Antibody Fv variants against an FMN-binding split barrel protein

The binder covers a patch of strands and neighbouring loops on an actinomycete general stress protein with an FMN-binding split barrel domain. This surface mixes nonpolar side chains with polar ones and exposed backbone. Whether each edit helps or hurts binding is a computed prediction, as are the structures, and none of it has been checked by measurement.

Target sequence: MDKHTTPAEHAANLDDLIKGQRFVMFTTRDADGALTSRPMTIAEREESVFRFITQGDNDVSTQSDGQQVNLSLMDGSAYVSMSGTGRVERDTAKKRELWNRIQEAYAGDAEDPANVILEVNVNTAEYWDGGSQVATLIGLAKAAVTGERPDQGEHGTVQL

Starting Fv: VH: QVQLVQSGAEVKKPGASVKVSCKASGYVSTINLVNWMRQAPGQGLEWMGWIVAKDNSTTYADKFQGRVTFTLDTSISTAYMELSRLRSDDTAVYYCARPMPEVGLVLQYWGQGTLVTVSS VL: DVVMTQSPLSLPVTLGQPASISCRSSQSLLDKQGFNFLHWYLQKPGQSPQLLIYLASNRASGVPDRFSGSGSGTDFTLKISRVEAEDVGVYYCMQVFELPYTFGQGTKLEIK

Folding the sequences together gives this model.
Amino acid sequence: MDKHTTPAEHAANLDDLIKGQRFVMFTTRDADGALTSRPMTIAEREESVFRFITQGDNDVSTQSDGQQVNLSLMDGSAYVSMSGTGRVERDTAKKRELWNRIQEAYAGDAEDPANVILEVNVNTAEYWDGGSQVATLIGLAKAAVTGERPDQGEHGTVQL
Amino acid sequence: QVQLVQSGAEVKKPGASVKVSCKASGYVSTINLVNWMRQAPGQGLEWMGWIVAKDNSTTYADKFQGRVTFTLDTSISTAYMELSRLRSDDTAVYYCARPMPEVGLVLQYWGQGTLVTVSS
Amino acid sequence: DVVMTQSPLSLPVTLGQPASISCRSSQSLLDKQGFNFLHWYLQKPGQSPQLLIYLASNRASGVPDRFSGSGSGTDFTLKISRVEAEDVGVYYCMQVFELPYTFGQGTKLEIK
Repeated sequence: MDKHTTPAEHAANLDDLIKGQRFVMFTTRDADGALTSRPMTIAEREESVFRFITQGDNDVSTQSDGQQVNLSLMDGSAYVSMSGTGRVERDTAKKRELWNRIQEAYAGDAEDPANVILEVNVNTAEYWDGGSQVATLIGLAKAAVTGERPDQGEHGTVQL
Repeated sequence: QVQLVQSGAEVKKPGASVKVSCKASGYVSTINLVNWMRQAPGQGLEWMGWIVAKDNSTTYADKFQGRVTFTLDTSISTAYMELSRLRSDDTAVYYCARPMPEVGLVLQYWGQGTLVTVSS
Repeated sequence: DVVMTQSPLSLPVTLGQPASISCRSSQSLLDKQGFNFLHWYLQKPGQSPQLLIYLASNRASGVPDRFSGSGSGTDFTLKISRVEAEDVGVYYCMQVFELPYTFGQGTKLEIK
């Protein structure tokens, strides 16, 4: 069994786990400092940027704008955790562009000013497969492995 | 805040048609995906199908195929359900519903219901 | 079609006591991501259905924390930790895993 997975292979494995996924658990910090999570449909993914459609006055929007957030998901026995910064986009032209690209017909209307794009720029991703952590990926502009340790095999950080 | 306001109650004879409207209330609200359900008196809920605003595609539950038509008029934020060749067992309250934008397929917003009574 | 079976169909409860409603599907509602495509609704007398729980265990906005949902696959439970007078109505489970979408028969909760 090959125990030496390259940074590019970790990034590709992560991408395979994420592509085609419909939902994430979206974690924010509320006003009391507590972490709360709810499922959210992924409207679009563009590399390390995840876009969601939500309402601008709800908790997830207000708690995400300019703040650290976490996105997590699972696929079979694999788990993914992604940390990044949220940004609320309200511009109608940008909402129209997203509406025209997405396949999810039940998404909100771009013309409704109550609907916003919630954009998460992921800078760190970790994944586990078969119950063991496989890699940590850090950064967006390049792939790099940091802190890879031989746990029961492979353990590392890959910069996205 | 999204509200769905449906047209008023209707009394029809067997063989007639009925058209129920469902309007998104408020100047900032629109119709994007509309599900239709019905509930006969004293009975449970039954899904009839949906219409998608983006392309006007429709899906009808098999038992209504050929008798029901869903349409949208996005200029007035209104969805319509038309049921033809009415029978007495079509007597029911008809509901429109729309999913929450954050999680599709989760019907959060419901109209107040429209009673359609089919009797001779 | 996926058949949704609720029990009990009638549930008289003393105020302040817990209540539990079961919903069973004829096939698994669990997807590959681990989400269960099952929702719970309450229809209060004379009202439209209102969403309580979505995707088996997530409370909808504004729903009191005495309501909780659990279960996976084919067996699901709605619990009310302390029944209040405003909880009276008919509870429905709904599957959205496979077309046509289907509802359970309903559970009528009453104060005895």

Binder residues are marked HC (heavy chain) or LC (light chain), and unmarked residues belong to the target. Numbering runs sequentially along each chain, without an antibody scheme. Each mutant is compared with the baseline, the best design so far.

LC Gly34Arg, in CDR-L1, is predicted to stabilize the complex. The glycine has no lasting contact with the target, whereas the arginine lies against Met74 and hydrogen bonds to Tyr79 and the Gly76 backbone. HC Pro99 also picks up Tyr106. A long side chain with a polar tip probably helps by reaching surface that glycine leaves unused. The edit joins the baseline.

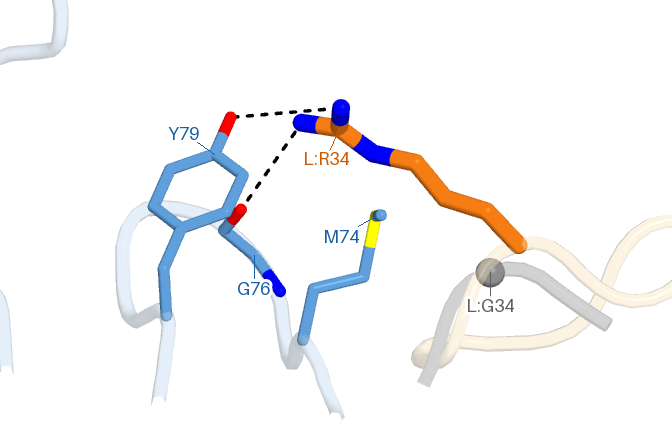
LC Gly34Arg, with the old residue in gray, the new one in orange, and target Met74, Gly76 and Tyr79 in blue. Throughout, dashed lines are the polar contacts of just the one model drawn; only those that persist from model to model count as bonds in the text.

HC Val103Ile, in CDR-H3, is predicted to stabilize the complex greatly. The valine rests on Phe23, while the isoleucine rests on Pro39, and the HC Pro99 contact with Tyr106 drops out. The extra carbon may fill this nonpolar patch better, although the contacts alone do not explain so large a gain. This edit is carried forward too.

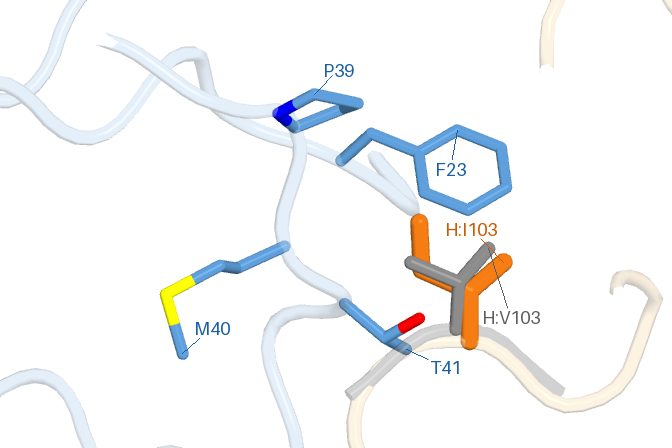
HC Val103Ile beside target Phe23, Pro39, Met40 and Thr41.

For LC Gln33Asn, in CDR-L1, the prediction is strong destabilization. The glutamine lies along Gln21, Phe23 and Met74 and hydrogen bonds to the backbone of Arg22 and Phe23. The mutant cannot be placed reliably, so its contacts are unknown, but an amide on a shorter stem plausibly falls short of that backbone. Glutamine stays.

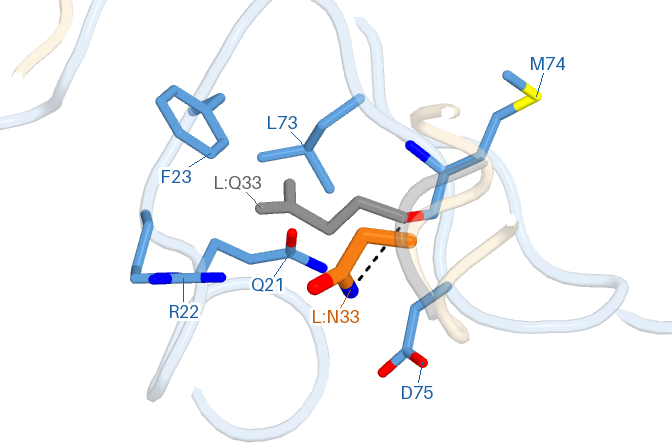
LC Gln33Asn with target Gln21, Arg22, Phe23 and Met74.

LC Gln33Arg is predicted to destabilize the complex severely as well. Again there is no trustworthy model of what replaces the glutamine's packing and backbone bonds. Since a shorter amide and a longer, charged side chain both fare badly, the site seems to need glutamine's particular reach and bonding pattern. The baseline is unchanged.

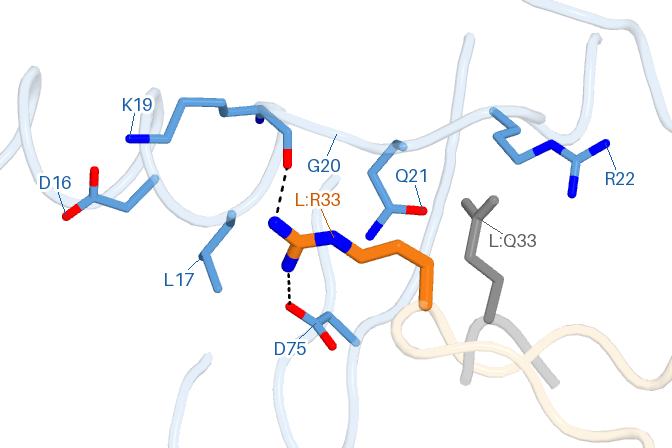
LC Gln33Arg with target residues including Lys19, Gln21, Arg22 and Asp75.

LC Phe35His, further along CDR-L1, is predicted to make the complex much less stable. The phenylalanine spans Phe23, Met25 and Pro39, and the histidine keeps only Phe23. A smaller, more polar ring likely covers this greasy patch poorly, and a new hydrogen bond from LC Gln33 to Gln21 does not compensate. The edit is dropped.

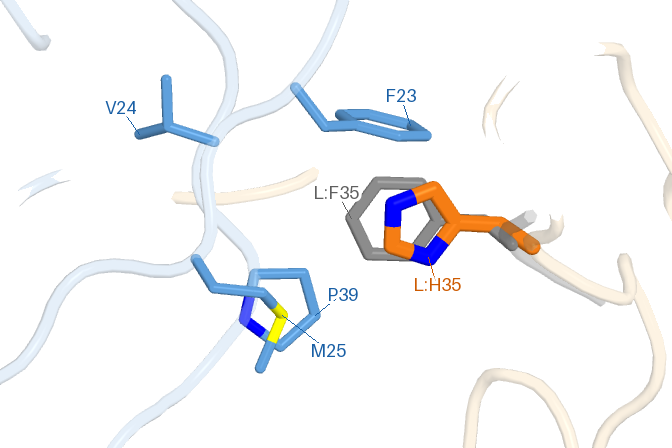
LC Phe35His next to target Phe23, Val24, Met25 and Pro39.

With HC Glu102Ile, in CDR-H3, a large destabilization is predicted. The glutamate packs against Met40 and Thr54, bonds through its backbone to Thr41, and hydrogen bonds through its side chain to Thr54 and Asn58. The mutant's arrangement is too uncertain to describe. Isoleucine cannot form those side-chain bonds, which may be part of the cost. Glutamate remains.

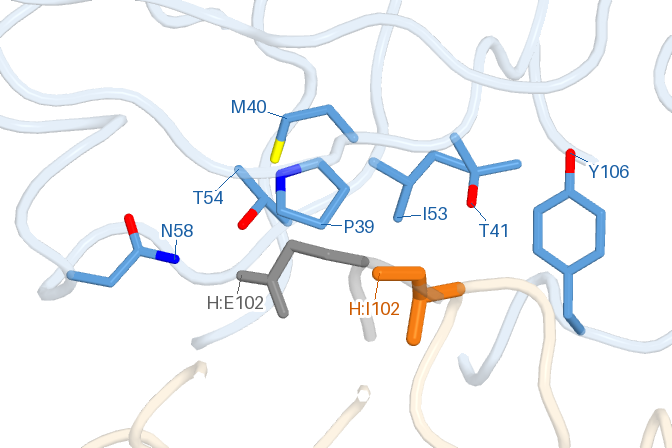
HC Glu102Ile among target Met40, Thr41, Thr54 and Asn58.

HC Tyr27Glu, in CDR-H1, is predicted to destabilize the complex. The tyrosine sits against Pro113, which the glutamate only grazes. Aromatic rings pair well with proline, and losing that contact probably outweighs a new bond from the HC Thr30 backbone to Asp109. The baseline keeps tyrosine.

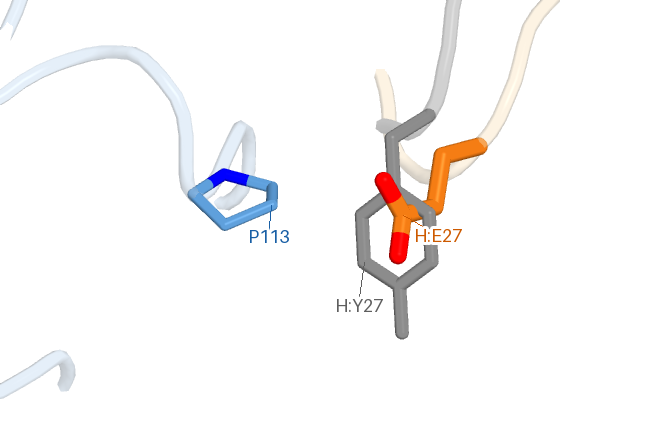
HC Tyr27Glu near target Pro113.

HC Val52Trp, in CDR-H2, leaves predicted stability about the same. The valine touches Ala105, the tryptophan touches Tyr106 instead, and HC Asn32 gains a hydrogen bond to the Ala105 backbone. This looks like an even trade at a site with room for bulk, and the edit is not kept.

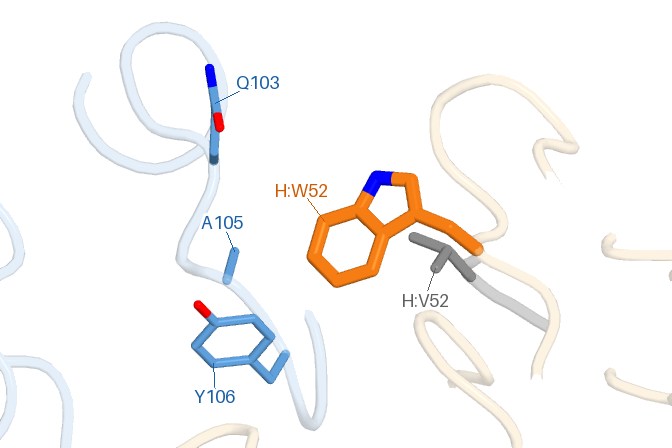
HC Val52Trp with target Gln103, Ala105 and Tyr106.

HC Pro101Val, in CDR-H3, is predicted to stabilize the complex. Where the proline leans on Gln55, the valine nestles against Ile53, Thr54 and Ala107. Elsewhere, HC Tyr27 adds contact with Asp112. The branched hydrocarbon seems to suit the nonpolar surface between the target's strand and loop better than proline's constrained ring. This mutant becomes the baseline.

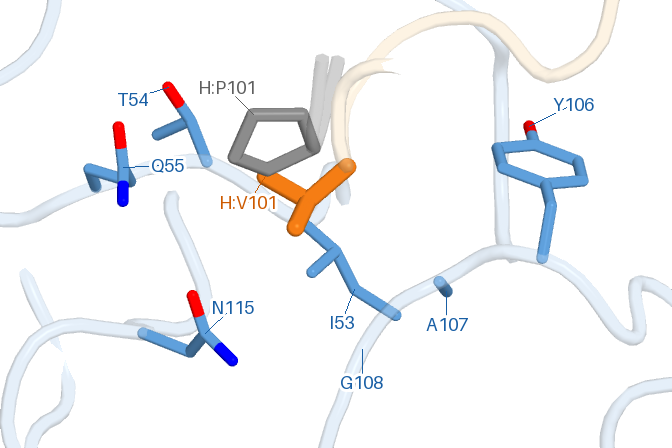
HC Pro101Val beside target Ile53, Thr54, Gln55 and Ala107.

HC Val101Ser is predicted to destabilize the complex sharply. The serine exchanges the valine's packing for hydrogen bonds to Gln55 and Asn115. HC Tyr27 also loses Asp112 and Pro113, while HC Val28 gains Glu111. Hydrogen bonds must compete with water, and here they apparently cannot repay the lost nonpolar contact. Valine is retained.

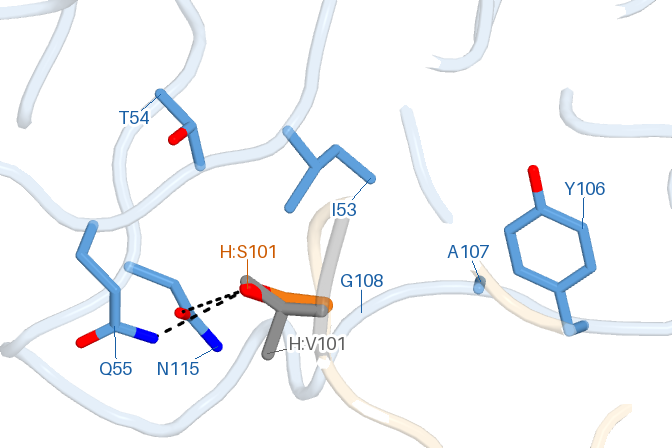
HC Val101Ser with target Ile53, Gln55, Ala107 and Asn115.

A less stable complex is predicted for HC Glu102His. The histidine preserves the packing on Met40 and Thr54 and the backbone bonds to Thr41, but lacks the glutamate's hydrogen bonds to Thr54 and Asn58. HC Tyr27 also loses Asp112, and HC Ile103 loses a Phe23 contact it has in this baseline. Together with the isoleucine result, this suggests that the carboxylate itself matters. The edit is set aside.

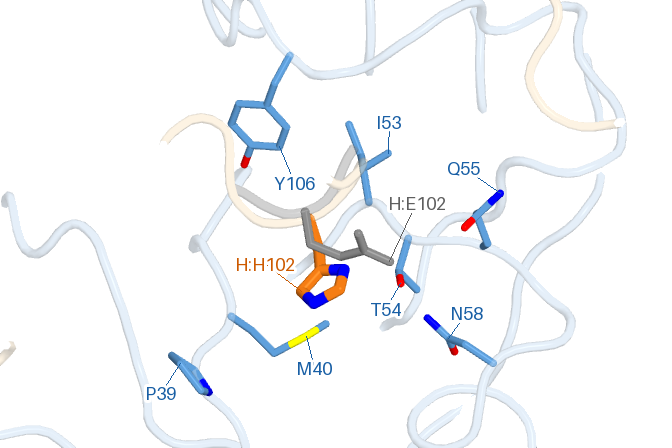
HC Glu102His near target Met40, Thr54 and Asn58.

HC Val101Phe is predicted to be roughly neutral. The ring trades the valine's contacts with Ile53, Thr54 and Ala107 for Gln55 and Gly108. Meanwhile HC Asn32 bonds to the Ala107 backbone and HC Arg98 to that of Tyr106. The position seems to accept hydrophobic side chains of quite different sizes, but with nothing gained, valine stays.

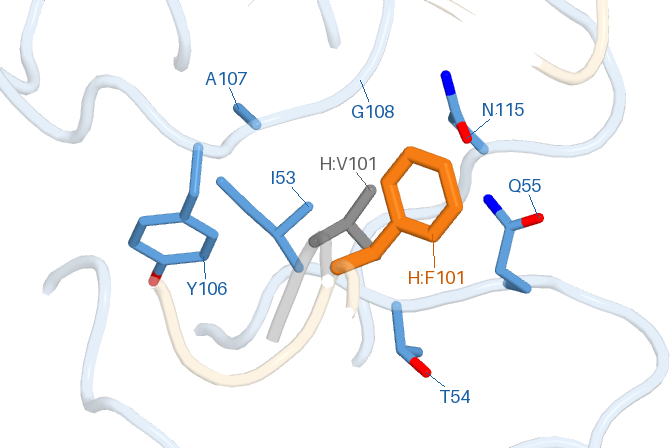
HC Val101Phe among target Ile53, Gln55, Ala107 and Gly108.

HC Leu105Met, in CDR-H3, makes little difference to predicted stability. The leucine just brushes Arg22 and Phe23, while the methionine settles against Phe23. The cost of ordering a more flexible side chain may cancel the closer contact. Leucine remains in the baseline.

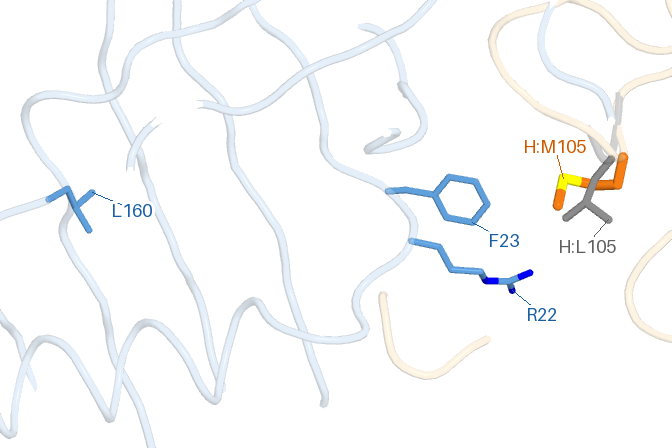
HC Leu105Met with target Arg22, Phe23 and Leu160.

HC Met100Leu, in the same loop, is predicted to destabilize the complex. Both side chains hardly reach Tyr106, so direct contacts do not explain the result. HC Tyr27 loses Asp112 and HC Ile103 loses Phe23, hinting that the branched leucine shifts the surrounding loops. Methionine is kept.

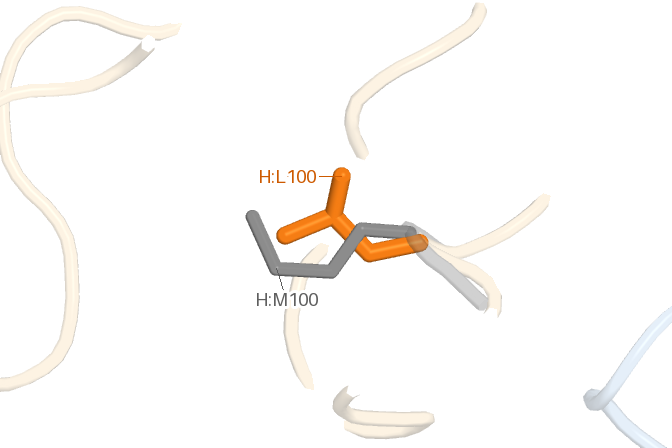
HC Met100Leu, with no target residue near enough to be drawn.

The best design overall combines LC Gly34Arg with HC Pro101Val/Val103Ile, and is predicted to form a far more stable complex than the starting Fv.

Its sequence: VH: QVQLVQSGAEVKKPGASVKVSCKASGYVSTINLVNWMRQAPGQGLEWMGWIVAKDNSTTYADKFQGRVTFTLDTSISTAYMELSRLRSDDTAVYYCARPMVEIGLVLQYWGQGTLVTVSS VL: DVVMTQSPLSLPVTLGQPASISCRSSQSLLDKQRFNFLHWYLQKPGQSPQLLIYLASNRASGVPDRFSGSGSGTDFTLKISRVEAEDVGVYYCMQVFELPYTFGQGTKLEIK

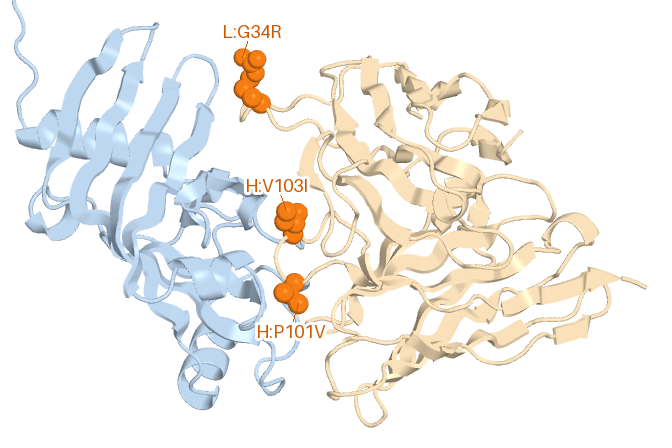
The whole final complex, with the target in pale blue, the binder in pale orange, and the side chains changed by LC Gly34Arg and HC Pro101Val/Val103Ile as orange spheres.

Against this target, the predictions favor an interface carried by CDR-H3 and CDR-L1. The patch formed by Phe23, Met25 and Pro39 is best covered by nonpolar side chains, with phenylalanine at LC 35 and isoleucine at HC 103. HC 101 favors a hydrophobic residue such as valine or phenylalanine. The preferred polar residues are glutamate at HC 102 for Thr54 and Asn58, glutamine at LC 33 for the backbone of Arg22 and Phe23, and arginine over glycine at LC 34 to reach Met74. Tyrosine at HC 27 and methionine at HC 100 are worth keeping, while tryptophan at HC 52 and methionine at HC 105 bring no expected gain. Above all, the predictions argue against making LC 35 or HC 101 polar, and against replacing LC Gln33 or HC Glu102 with side chains that cannot reproduce their hydrogen bonds.